Q: What is the target?

A: The FlgN protein from Treponema.

Q: These are the starting sequences.

Target: MNEEPQSVTQQLYQTLLNQNQVLAEIIAQQQILHAAVTGKNWEQVERTVGAVQSLSQRFSALEQERIDVFARICPDNPGDIYEVSRRLPPVFKRPVIEAFHQVRQKLAVSKIENDVLNEYIRITQNFLQGVFESVLPQRRNMRYSPEGTVVKMQPQSVVVDTVI

Binder: MLVRILKKAAQTLKLIQQMKSRNPPGSGMSRDYEDLEKSNALMSLNIASAYLDDHPEVRGSAEGKKAREMAEFFRAAAQ

Modelled complex:
């Protein structure tokens, strides 16, 4: 009883620390990916997408381990960090809660990195498509896009007008 | 390059599916992770699209056509 709860608690804490480290590496790779995409370094893009995928496989295993450990510690309410923390030795309650929130914070930061890069790609493609359509002789119906309405109506206006 | 990047998107979606099949519906951290991995798959699709815009010669090739089919399939799954 006493040794088993202590061993499981240490496993949980180490899993959360490992999750934090893997996400820090993912975020670093996402920053490299952003630079590679903007610089059209397609070999670097492929390498960095691969690195993120390998790190994601490592995180997936850690997340499954975390889920399993939460269920071992608190089988009646395994999804709640605060209920899990009530079952921990006092010295581990705060460190585990802090590590858990740090993982969630990094998951959000990593999602924002993706959202920023996705938006960059979308704007860049829409801006180039809008410029291209404005010089075409037939001037077809604007290609619709959830975010491209301003670009379609004034293909140079969103970016170029703010510069000029 | 395109097919390799899109295969990684497929691997990402497979990881999500495996985790969902083993566990109750996700909440909290598991949901945050699922959302992140869907955004990673979407990123791979958008990168493939950007590559095709830069490489019109690939667009009509067998690789380009296969990449477009994969992207259309995975875009719905990544949402």

Where is the site?

A: It is a largely helical target surface, running from Trp42 past Gln53 and Phe59 to Arg66, and alongside from Phe100 to Gln125. All structures and effects on binding here are computed predictions, with no laboratory measurement behind them.

Q: Each round mutates the parent, the best binder so far. What does M29K+Y33N+D35Y do?

A: In the binder's second helix, Met29 lies against a target patch including Phe100, Val103 and Arg104. Tyr33 meets target Phe59, Ser60 and Leu107, while Asp35 grazes Lys111. The modelled interaction gets much weaker. The binder shifts, Lys29 moves to target Ile67, and Asn33 loses Leu107. Lost hydrophobic packing may contribute.

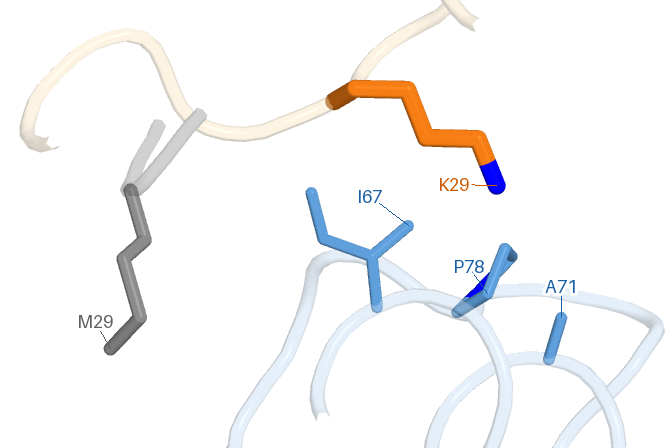
M29K near target Ile67, with the old binder overlaid on the new pose (old side chain gray, new orange, target blue). Each close-up shows one of several predicted models, with close polar atoms joined by dashes; the text counts only contacts that most of the models share.

Q: And M29Y+M43F+I47L?

A: Besides Met29, this replaces Met43, against target Asn114, Leu117 and Asn118, and Ile47, against target Leu33, Val37 and Val45. It is predicted to be neutral. In a shifted pose, Tyr29 also moves to Ile67, but Phe43 gains target Leu33 and Ile121, perhaps compensating.

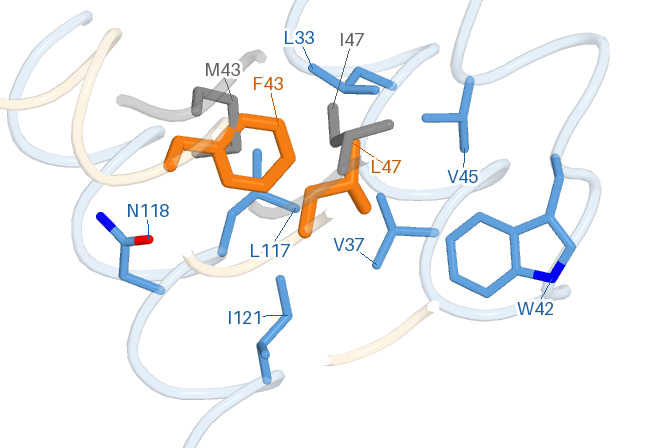
M43F+I47L among target Leu33, Trp42, Val45 and Ile121.

Q: What about M29K+D32F+M43H?

A: Both methionines go, along with Asp32's salt bridge to target Arg104. This is expected to reduce affinity sharply. No reliable pose emerges, so blaming lost packing or charge pairing is conjecture.

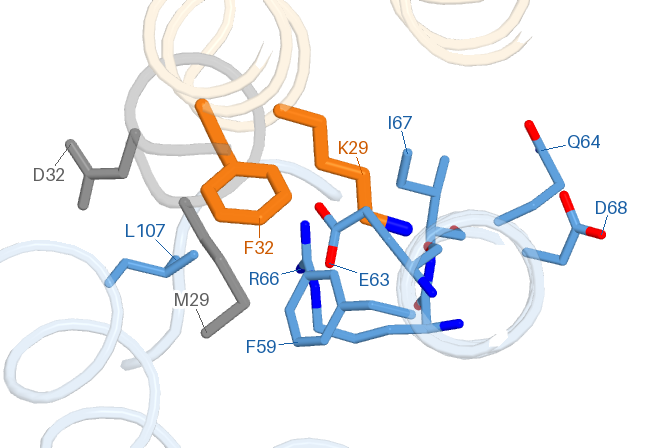
M29K+D32F overlaid on the parent's pose, near target Arg66 and Leu107.

Q: How does Q11S+S49T+Y51L fare?

A: Binder Gln11 rests on target Gln53, Ser49 hydrogen-bonds to Gln125, and Tyr51 leans on Trp42. The modelled interaction gets weaker. Leu51 still reaches Trp42, but Ser11 only brushes Gln53 and Thr49 loses the hydrogen bond, so those polar contacts may matter.

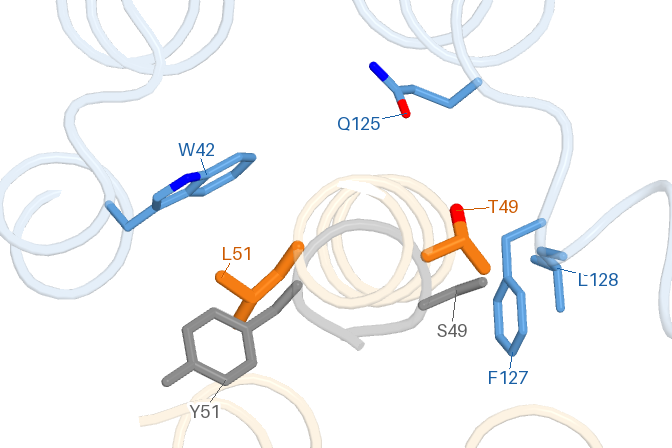
S49T+Y51L near target Trp42 and Gln125.

Q: What happens with R22A+Y33F+E37Q?

A: Beyond Tyr33, this alters Arg22, against target Gln64, and Glu37, hydrogen-bonded to target Ser56. The prediction is neutral. Ala22 loses contact, Gln37 keeps the bond, and Phe33 retains the ring's packing, suggesting the hydroxyl is dispensable.

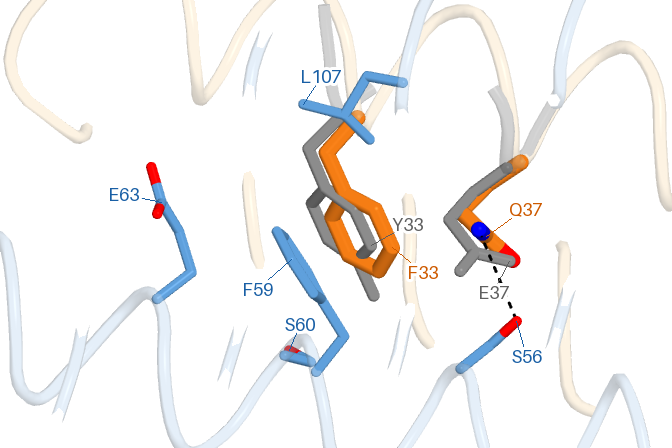
Y33F+E37Q beside target Ser56, Phe59 and Leu107.

Q: And I5V+L42V+A50P?

A: Binder Ile5 touches target Glu46, Leu42 touches Asn118, and Ala50 skims Trp42, Ile121 and Gln125. Predicted affinity hardly moves. Pro50 settles against Trp42 and Ile121 while Val42 draws back from Asn118, possibly an even trade.

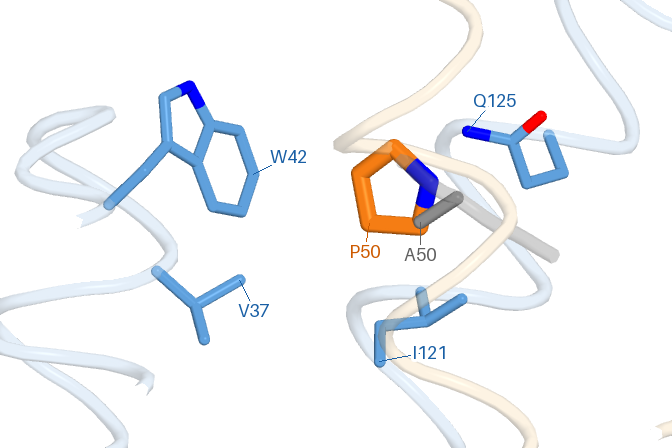
A50P near target Trp42 and Ile121.

Q: What of I5M+R22A+M29I?

A: These residues meet target Glu46, Gln64 and the Phe100 patch, respectively. The set is predicted to be neutral. Met5 adds target Val49, and Ile29 keeps all of methionine's partners, probably because it is similarly hydrophobic and close in size.

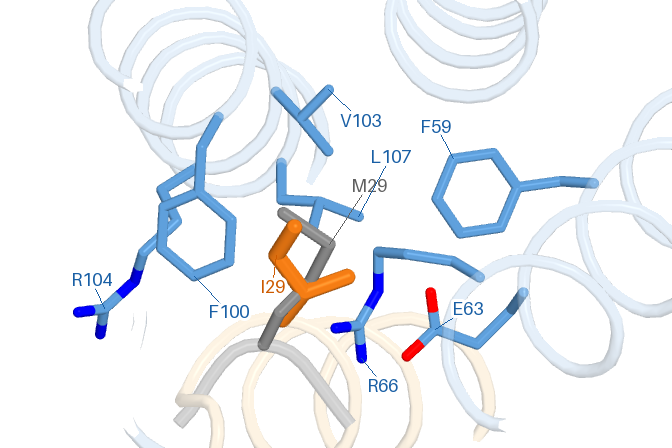
M29I against target Phe100, Val103 and Arg104.

Q: How about Q11F+L36Q+S39R?

A: Gln11 contacts target Gln53, Leu36 lies on Ser110 and Lys111, and Ser39 touches Lys111 and hydrogen-bonds to Asn114. The combination is predicted to be strongly deleterious. No dependable pose results, though a bulky positive arginine beside target Lys111 could be unfavorable.

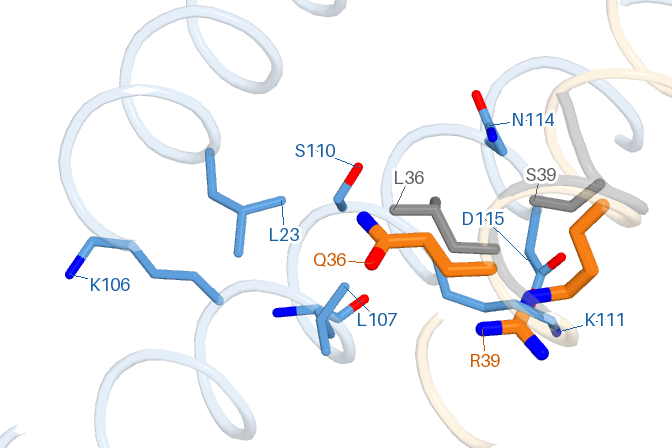
L36Q+S39R overlaid on the parent's pose, near target Lys111 and Asn114.

Q: What does Y33F+M43N+A50L do?

A: It revisits Tyr33 by target Phe59, Met43 by Leu117 and Ala50 by Trp42. The modelled interaction stays about level. Asn43 trades Leu117 for hydrogen bonds to target Asn114 and Asn118, and Leu50 meets Trp42 and Ile121. The mixed surface around binder position 43 apparently accepts polar or oily partners.

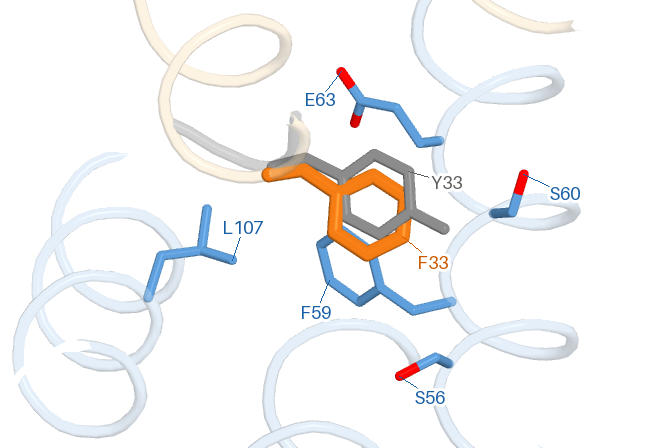
Y33F beside target Phe59, Ser60 and Leu107.

Q: And L15I+S30A+A50V?

A: Binder Leu15 covers target Gln57 and Ser60, Ser30 hydrogen-bonds to Glu63 and Arg66, and Ala50 grazes Trp42. Little change in affinity is expected. The pose shifts and Ile15 and Ala30 almost disengage, perhaps offset by Val50 reaching target Trp42, Ile121 and Gln125.

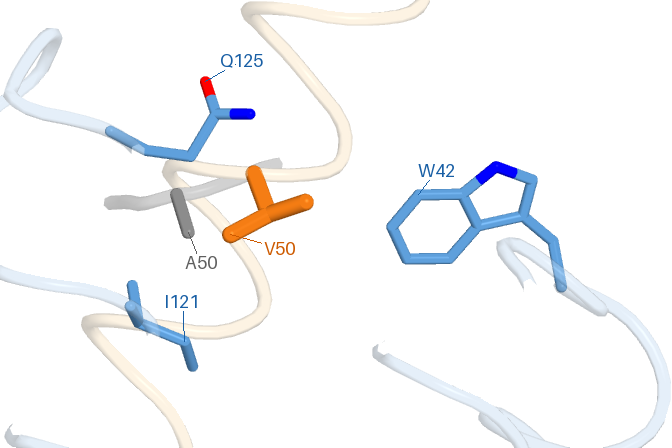
A50V among target Trp42, Ile121 and Gln125.

Q: What about S39T+S44Y+K66E?

A: Ser39 bonds to target Asn114, Ser44 hardly reaches target Val49, and Lys66, in the binder's third helix, has no steady partner. The modelled interaction gets stronger, making this the parent. Thr39 keeps its bond and adds a backbone hydrogen bond to target Asn118, while Tyr44 extends to Val49 and Gln53. Either might help, and Glu66 remains off the interface.

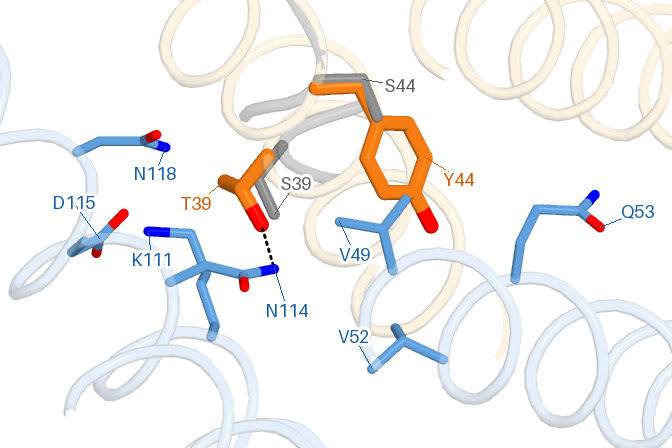
S39T+S44Y near target Val49, Gln53, Asn114 and Asn118.

Q: On that parent, what does K8Y+Y33F+F74Y do?

A: First-helix Lys8 lies across target Val49, Gly50 and Gln53. Tyr33 meets target Phe59, Ser60, Glu63 and Leu107, and Phe74 has no lasting target contact. This is expected to enhance affinity greatly, and becomes the parent. The pose shifts, Tyr8 keeps lysine's partners, and Phe33 loses only Ser60. A flat ring may suit the surface at target Gly50, but the contacts don't explain so large a gain.

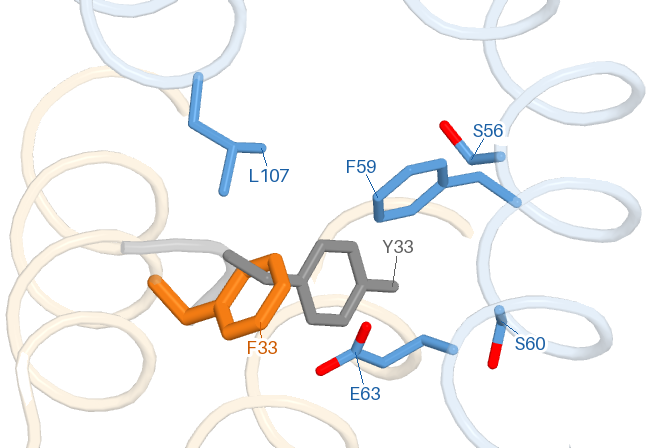
Y33F beside target Phe59, Glu63 and Leu107.

Q: How does M1D+M29W+D54S fare?

A: Binder Met1 covers target Trp42, Glu43 and Glu46. Met29 now meets Phe100, Arg104 and Leu107, and Asp54 forms a salt bridge with target Lys40. The predicted effect is deleterious. The binder shifts, Trp29 leaves the patch and the bridge disappears. Asp1 scarcely touches Glu46, plausibly repelled.

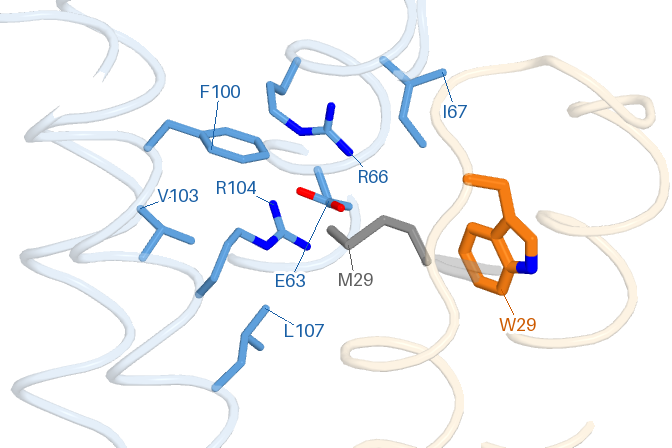
M29W near target Ile67, Phe100 and Arg104.

Q: And R4V+I5H+P24Q?

A: Arg4 pairs with target Glu46, Ile5 touches Glu46 and Val49, and the binder's loop residue Pro24 meets target Gly79. The modelled interaction gets far weaker. In the altered pose, His5 keeps its partners and Gln24 moves to target Ile67. Val4 cannot form the salt bridge, a likely contributor.

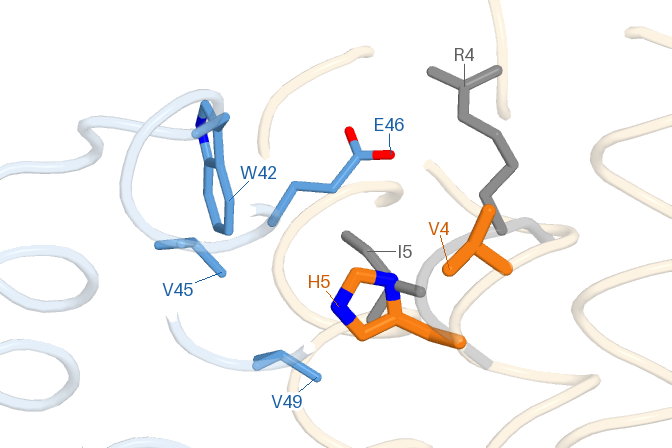
R4V+I5H near target Glu46 and Val49.

Q: What happens with I5M+T12S+F33L?

A: Ile5 rests on target Glu46 and Val49, Thr12 skirts Gln53, and Phe33 meets Phe59, Glu63 and Leu107. The result is predicted to be neutral. Met5 keeps only Val49 and Leu33 of the binder has no steady contact, so the contacts leave this tolerance unexplained.

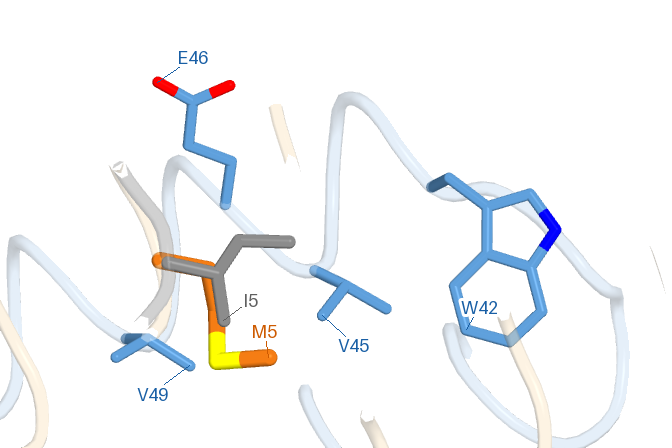
I5M near target Glu46 and Val49.

Q: Which design is best overall?

A: The one carrying S39T+S44Y+K66E and K8Y+Y33F+F74Y, with a confidently modelled interface and much stronger predicted binding than the start.

Final binder: MLVRILKYAAQTLKLIQQMKSRNPPGSGMSRDFEDLEKTNALMYLNIASAYLDDHPEVRGSAEGKEAREMAEFYRAAAQ

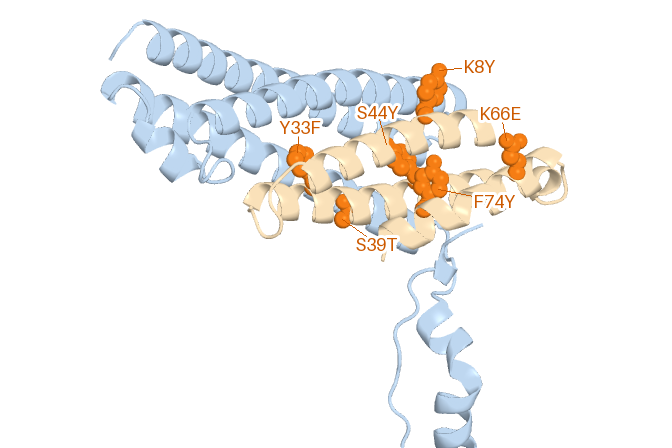
The final complex, target pale blue and binder pale orange, with mutated side chains as orange spheres.

Q: What does this target want from a binder?

A: The predictions favor tyrosines at binder positions 8 and 44, over target Val49, and a small hydroxyl side chain at 39, facing target Asn114. They also favor keeping binder Arg4, Asp32 and Asp54 opposite target Glu46, Arg104 and Lys40. Medium hydrophobic residues at binder 29 and 36 and phenylalanine at 33 cover the target around Phe100, Leu107 and Phe59, while binder Tyr51 rests on target Trp42. Binder positions 5, 33, 43 and 50 tolerate some variety.

The predictions disfavor sets that break those salt bridges, or place lysine or tryptophan at binder 29, aspartate at 1 or arginine at 39. Because mutations come in groups, each individual preference remains an inference.